An antibody Fv against a bacterial Tudor domain protein

A lysine near the target's amino terminus is the most distinctive residue of this site: in the starting design, three light-chain side chains pack against it while a heavy-chain arginine holds a like charge nearby. The target is the hypervirulence associated protein TUDOR domain-containing protein of Paracoccus denitrificans, possibly just one domain of it. All structures and binding effects here are computed, not measured, and may be mistaken.

Target sequence: MARRFKVGDHVRWNSEAGRVSGTIIAVHASDFDYKGHTHRATADDPQYEIKSDKTDHIAAHKGSALDLA

Starting Fv: VH: QVQLVQSGAEVKKPGASVKVSCKASGYPFSSLTIHWVRQAPGQGLEWIGEFRLINGLTNYNEKFKSKATMTVDTSTNTAYMELSSLRSEDTAVYYCASEPDDKDADNDVYWGQGTLVTVSS VL: DIQMTQSPSSLSASVGDRVTITCSASSSSIIVYWYQQKPGKAPKLLIYDTSNLLSGVPSRFSGSGSGTDYTFTISSLQPEDIATYYCQQDVNYPLTFGQGTKVEIK

This is the structural model for those sequences.
Amino acid sequence: MARRFKVGDHVRWNSEAGRVSGTIIAVHASDFDYKGHTHRATADDPQYEIKSDKTDHIAAHKGSALDLA
Amino acid sequence: QVQLVQSGAEVKKPGASVKVSCKASGYPFSSLTIHWVRQAPGQGLEWIGEFRLINGLTNYNEKFKSKATMTVDTSTNTAYMELSSLRSEDTAVYYCASEPDDKDADNDVYWGQGTLVTVSS
Amino acid sequence: DIQMTQSPSSLSASVGDRVTITCSASSSSIIVYWYQQKPGKAPKLLIYDTSNLLSGVPSRFSGSGSGTDYTFTISSLQPEDIATYYCQQDVNYPLTFGQGTKVEIK
């Protein structure tokens, strides 16, 4: 499974609703605000915003939580 | 730990095509991403595209989409790039490069030795 | 497409000098890699994830930056550092390189 992702990559991760998938829409290499909270990110441990395939939900996850789909 | 060995130099006439090979070893082929990069004489590096073996998908630089076709042969652990309708401005060294895509991979990128393609009449 | 603009295009310095190369991206939220290329050779990765030194790369090399502005530094230039250096981003398609910086010894 890939450890680096790009905008446009299709990915899967585990959610409370089970194994879900979506498309990366942003890469954060520094701290950013998401849904009213500051999320930590660095270039060597970035976070990704993902648009879910099945809903309008946008998730934020580190690469360690994601698999290329 | 990935080793990439490319096919030898080619001299072609305008309008011809060429197929460059890139044989990979030292790592499971199905876990690699294979990139193609060109460098015209005295010029910088230009990304042509990638083949991601993990999911079988390709991504092309739009500039090269009508020029280059990337394929793989998993039975021989070899990636190919075919260039069509060659013109003199296609004269360059063509590199394959690769990184392992799996979560246990190192952080290095491995390069082939390059293949000089010369297009002249 | 994200453009990566390196500065300077070339430089000449003495052994022991501090050398600084900058790379400016046309968009923020990127991650930068630095390559060294010696004449007739394939590029070699030195710095990954903006600031991490690849194993086996001498500690005189370093990278830093965020947003749109990134810096590659050789703290004490050595004769074997004569090369062309490239920055690259790989978070957006197409992957793009800077135009390169040629480093020479006076």

The prefixes H: and L: mark the binder's heavy and light chains, and residues without a prefix belong to the target. Numbering is sequential along each chain, not by an antibody convention. The central lysine is Lys6. Each variant is built on the best design so far, the incumbent, and compared with it.

The first substitution, H:E99D, shortens a CDR-H3 glutamate that has no steady target contact. It is computed to be about neutral, and the starting design stays. The aspartate also makes no steady contact, though H:Lys103 now packs against Arg3.

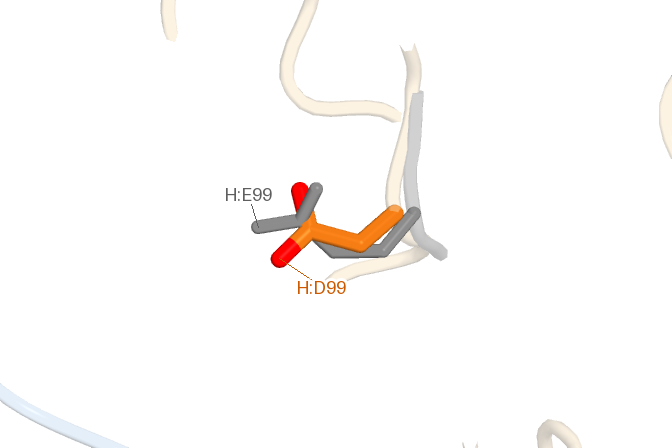
H:E99D, with no target residue close enough to draw; close-ups show old side chains in gray, new ones in orange and target residues in blue. Only one of the repeated predictions is pictured each time, with dashes for its possible hydrogen bonds; the discussion ignores those that don't recur across predictions.

The next variant combines H:D104S, L:D49W and L:Y93W. H:Asp104 in CDR-H3 has no steady contact. L:Asp49 in CDR-L2 forms a salt bridge with Arg4 and lies against Ala43 and Asp44, while L:Tyr93 in CDR-L3 packs on Lys6 and hydrogen-bonds to Asp9. The combination is computed to be favorable and becomes the incumbent. L:Trp49 covers Arg4, Ala43 and Asp44, L:Trp93 spans Lys6, Val7, Gly8 and Asp9, and H:Ser104 makes no steady contact. Elsewhere, H:Asp101 pairs with Arg3 and H:Arg52 leaves Leu68. Broad indole rings may repay the lost polar bonds by burying more surface, but this variant cannot apportion the credit.

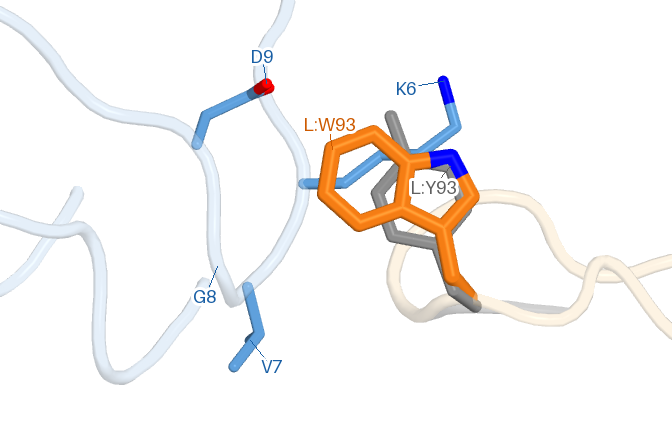
L:Y93W with Lys6, Val7, Gly8 and Asp9.

H:N55F, L:S29F and L:W49E come together. H:Asn55 in CDR-H2 grazes Leu68, L:Ser29 in CDR-L1 hydrogen-bonds to the backbone of Val27 and Ala29, and L:Trp49 rests on Arg4, Ala43 and Asp44. The set is computed to be strongly unfavorable and is dropped. No reliable binding arrangement emerges, so there are no contacts to read. Losing either the serine's hydroxyl or the tryptophan's ring could be responsible.

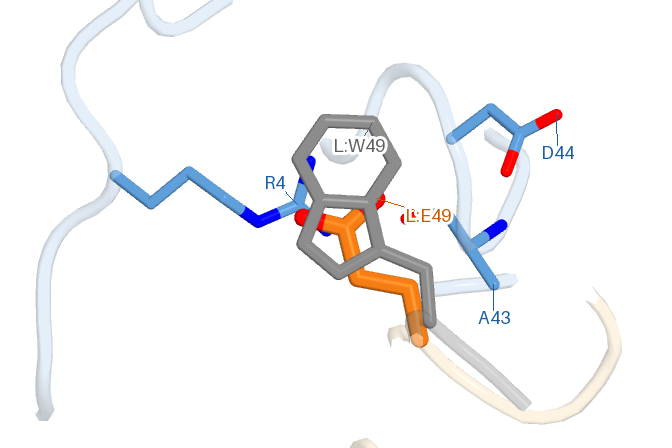
L:W49E, laid onto the earlier pose, with Arg4, Ala43 and Asp44.

H:R52K replaces the CDR-H2 arginine that forms a salt bridge with Asp9, close to Lys6. Although the charge is preserved, the substitution is computed to be highly unfavorable, and the arginine stays. The variant has no dependable placement on the target. Arginine's flat guanidinium group can engage both oxygens of a carboxylate, and lysine may lack that geometry or reach.

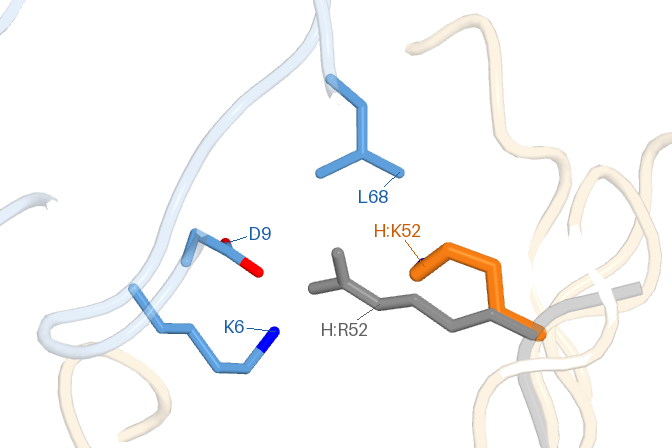
H:R52K, laid onto the earlier pose, with Lys6, Asp9 and Leu68.

L:W49D restores the original aspartate in place of the ring lying on Arg4, Ala43 and Asp44. This reversal is computed to be unfavorable by a large margin and is discarded. The predicted complex becomes too uncertain to interpret. Since only one residue changes, L:Trp49 evidently matters in this background, perhaps because aspartate covers less surface and brings negative charge near Asp44.

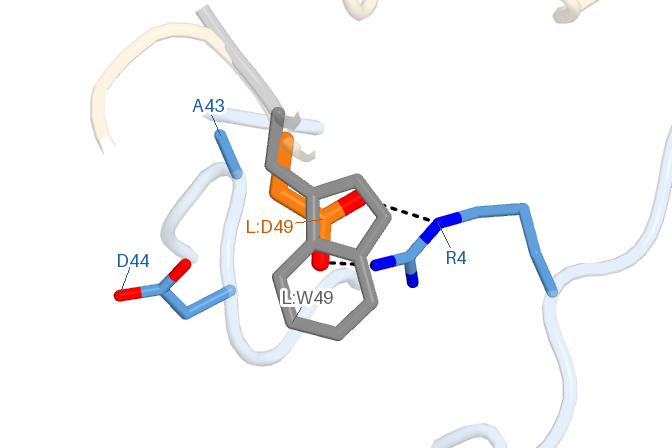
L:W49D with Arg4, Ala43 and Asp44.

Another variant joins H:N55R, L:N52D and L:D90S. H:Asn55 brushes Leu68, L:Asn52 in CDR-L2 hydrogen-bonds to Asp44, and L:Asp90 in CDR-L3 lightly touches Lys6. Together they are computed to be unfavorable, leaving the incumbent in place. The binder shifts: H:Arg55 packs on His10, L:Asp52 pairs with Arg4, and L:Ser90 grazes Val7. Contacts appear at Gly8 and Lys6, but L:Ile31 loses Pro46, L:Trp49 loses Asp44, and the H:Asp101 bridge to Arg3 breaks. The new contacts apparently do not make up for the old seating.

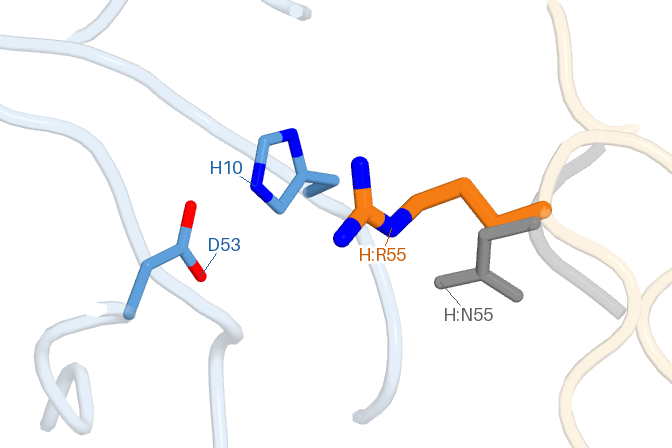
H:N55R with His10 and Asp53, the old binder laid onto the new pose.

L:W49Q puts a neutral amide where the indole meets Arg4, Ala43 and Asp44. The change is computed to be unfavorable, and tryptophan is retained. Glutamine only skims those residues, and L:Ile31 loses Ala29, despite new heavy-chain hydrogen bonds to Ala69 and Arg3. Falling short even without a negative charge suggests that the ring's breadth is itself useful.

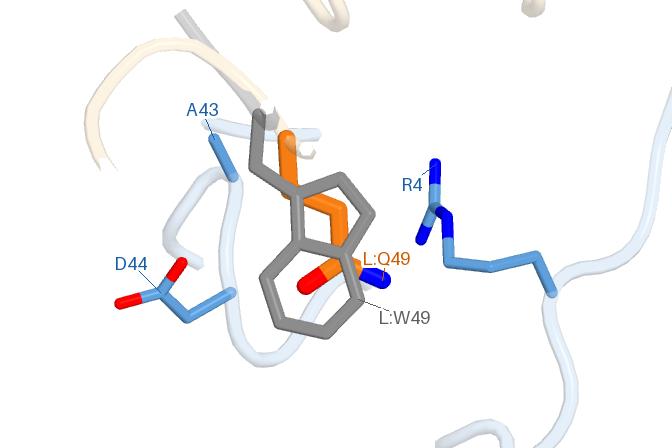
L:W49Q with Arg4, Ala43 and Asp44.

Next door, L:T50M lengthens a threonine that just reaches Ala43. It is computed to be very unfavorable and is set aside. No trustworthy pose remains to show why, though methionine may need more room than this position offers.

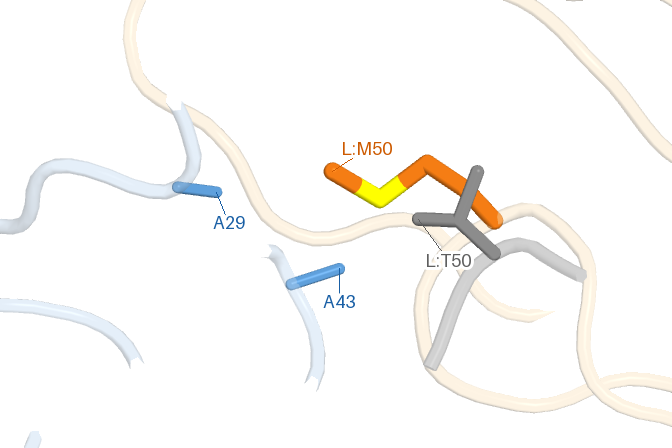
L:T50M with Ala29 and Ala43.

L:S29E exchanges the serine bonded to the backbone of Val27 and Ala29 for a longer, charged residue. Computed to be favorable, this variant takes over as incumbent. The glutamate hydrogen-bonds to the backbone of Ala29 and Ser30, and to the Ser30 side chain. Backbone amides and a hydroxyl are good donors for a carboxylate, so the loop probably accommodates the charge without needing a basic partner.

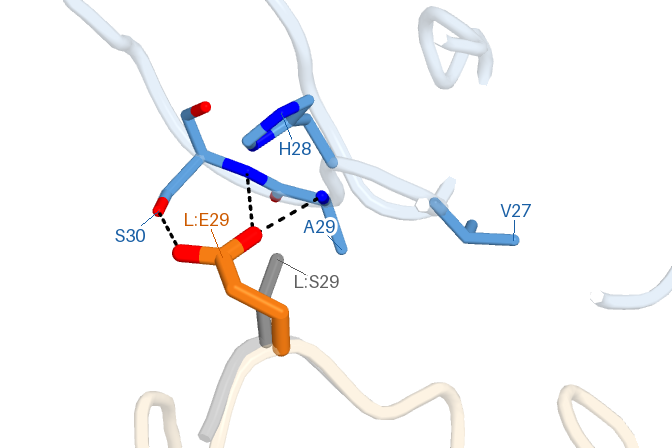
L:S29E with Val27, His28, Ala29 and Ser30.

H:R52H, L:I31F and L:N52K are then combined. H:Arg52 pairs with Asp9, L:Ile31 in CDR-L1 packs on Ala29, Ala43 and Pro46, and L:Asn52 bonds to Asp44. The trio is computed to be markedly unfavorable and is not kept. H:His52 lies against Leu68 with no bridge to Asp9, and L:Phe31 contacts Arg4, Val27 and Pro46. L:Lys52 forms a salt bridge with Asp44, which L:Trp49 no longer touches. H:Glu50 pairs with Lys6 but sits near the like charge of Asp9. Losing the arginine is a plausible cause, given the lysine result, although the phenylalanine may also fit poorly.

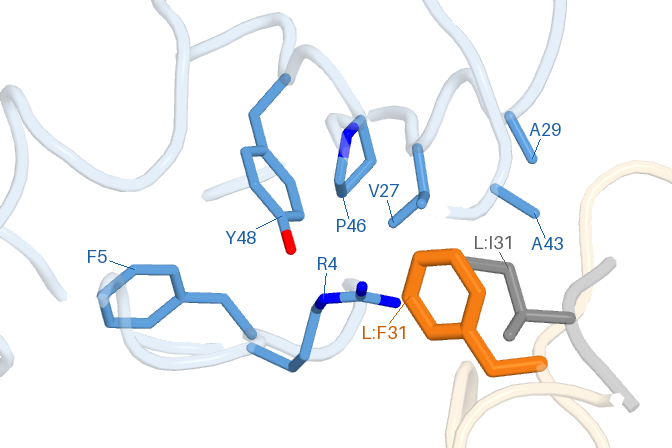
L:I31F with Arg4, Phe5, Val27, Ala29, Ala43, Pro46 and Tyr48.

L:N92Y alters a CDR-L3 asparagine that packs against Val7. The substitution is computed to be favorable, giving a new incumbent. Tyrosine has the same partner, so the contacts alone do not explain the gain. An aromatic face may simply suit valine's methyl groups better than an amide does.

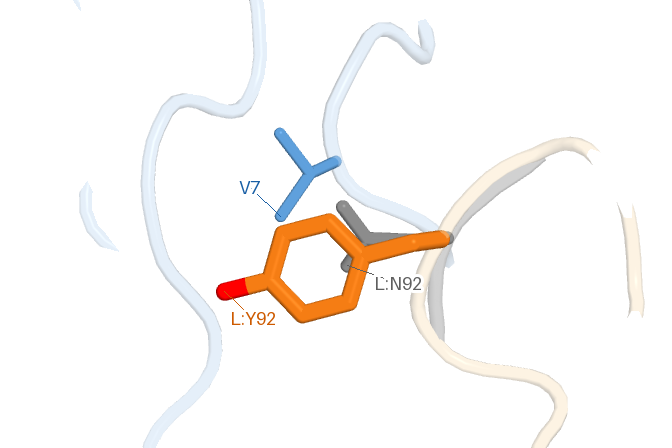
L:N92Y with Val7.

H:S30T adds a methyl group to a CDR-H1 residue with no steady target contact. Its computed effect is essentially neutral, and serine stays. Threonine likewise remains clear of the target.

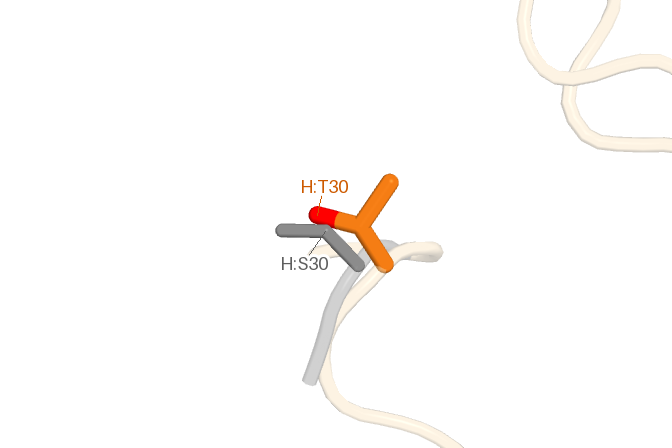
H:S30T, with no target residue close enough to draw.

H:A105D introduces a charge at a CDR-H3 position that also lacks steady contact. It is computed to make little difference and is not adopted. The aspartate grazes Met1. H:Asn55 gains packing on Leu68 and H:Asp101 a hydrogen bond to Arg3, while H:Arg52 nears Arg3's like charge, with no evident net effect.

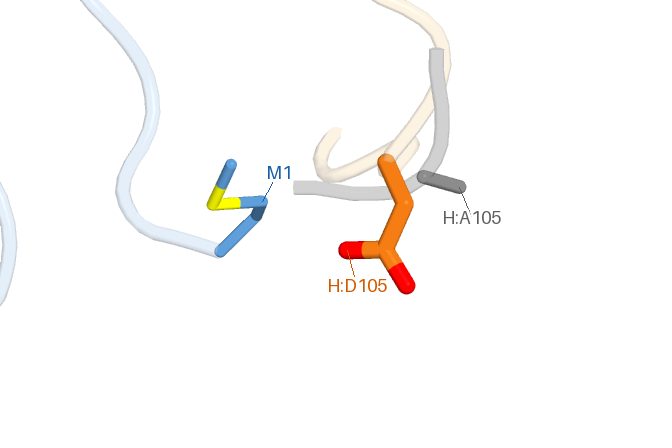
H:A105D with Met1.

H:D101V replaces a CDR-H3 aspartate that, in the present incumbent, only brushes Ala2. The result is again computed to be about neutral, so aspartate remains. Valine packs against Met1, but a chain terminus is often mobile and may offer little to grip.

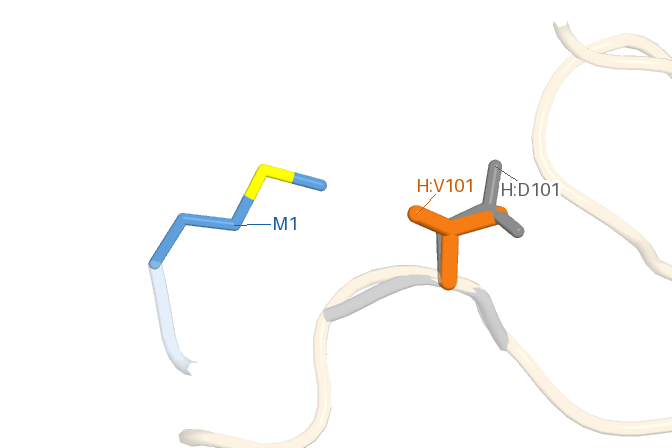
H:D101V with Met1.

L:I31A trims the side chain packed against Ala29, Ala43 and Pro46. This is computed to be strongly unfavorable, and isoleucine is kept. Alanine makes only glancing contact with Arg4 and Ala43, and L:Glu29 loses its bonds to Ser30. New heavy-chain contacts with Met1, Asp67 and Leu68 do not compensate. Isoleucine probably both fills a nonpolar hollow and helps position its own loop.

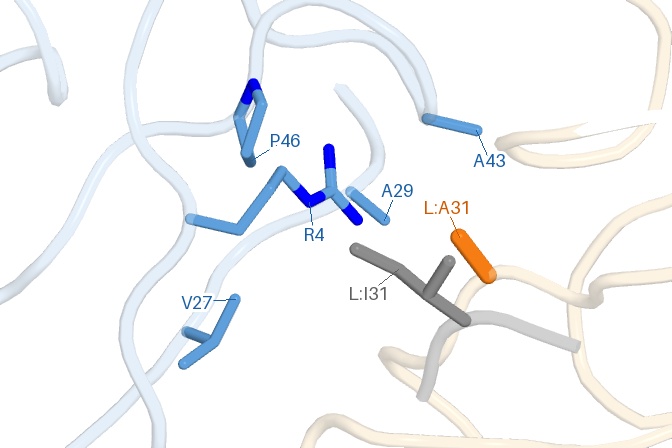
L:I31A with Arg4, Val27, Ala29, Ala43 and Pro46.

H:T33S, H:D101N and H:N107D form the next variant. H:Thr33 in CDR-H1 and H:Asn107 in CDR-H3 have no steady contacts, and H:Asp101 grazes Ala2. The combination is computed to be highly unfavorable and is dropped. H:Asn101 skims Arg3, against which H:Lys103 now packs, and the other two new residues make no steady contact. L:Glu29 loses its bond to the Ser30 backbone, and L:Trp49 loses Ala43. Contacts at the substituted positions do not explain so large an effect, which may arise indirectly through loop shape.

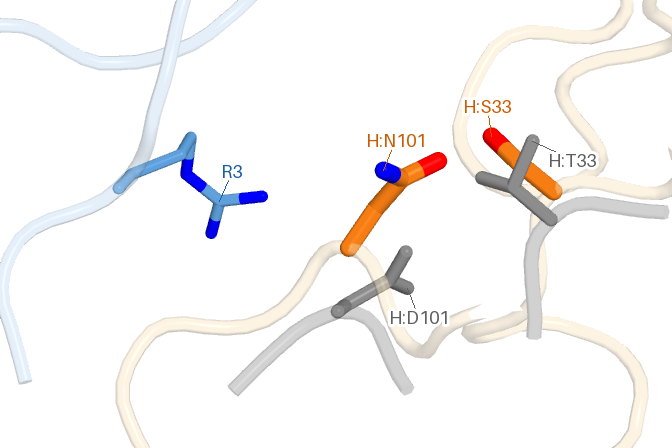
H:D101N and H:T33S with Arg3.

The best design overall carries H:D104S, L:S29E, L:D49W, L:N92Y and L:Y93W. It is computed to be far more favorable than the start, with a confidently predicted interface.

Final Fv: VH: QVQLVQSGAEVKKPGASVKVSCKASGYPFSSLTIHWVRQAPGQGLEWIGEFRLINGLTNYNEKFKSKATMTVDTSTNTAYMELSSLRSEDTAVYYCASEPDDKSADNDVYWGQGTLVTVSS VL: DIQMTQSPSSLSASVGDRVTITCSASSSEIIVYWYQQKPGKAPKLLIYWTSNLLSGVPSRFSGSGSGTDYTFTISSLQPEDIATYYCQQDVYWPLTFGQGTKVEIK

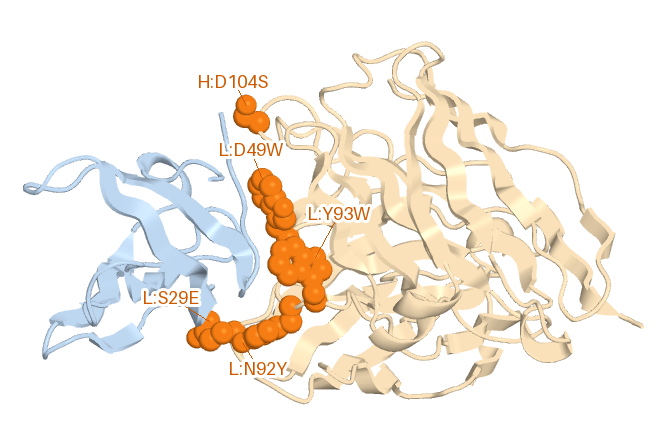
The final complex, target pale blue and binder pale orange, with side chains that differ from the start as orange spheres.

For this target, the predictions favor an interface carried mainly by the light chain. It calls for a broad aromatic ring at L:49 over Arg4, Ala43 and Asp44, a branched nonpolar side chain at L:31 against Ala29, Ala43 and Pro46, and a carboxylate at L:29 for the Ala29–Ser30 loop. Tyrosine at L:92 suits Val7, beside the backbone hydrogen bond from L:Val91. L:Trp93 and L:Leu95 cover Lys6, and L:Asn52 bonds to Asp44, though none is tested alone. The heavy chain's clearest requirement is arginine at H:52 facing Asp9.

The predictions argue against acids or glutamine at L:49, alanine at L:31, methionine at L:50 and lysine at H:52. Single changes in CDR-H3 near the target's amino terminus bring little, and a new salt bridge is no assurance of improvement when established packing is lost with it.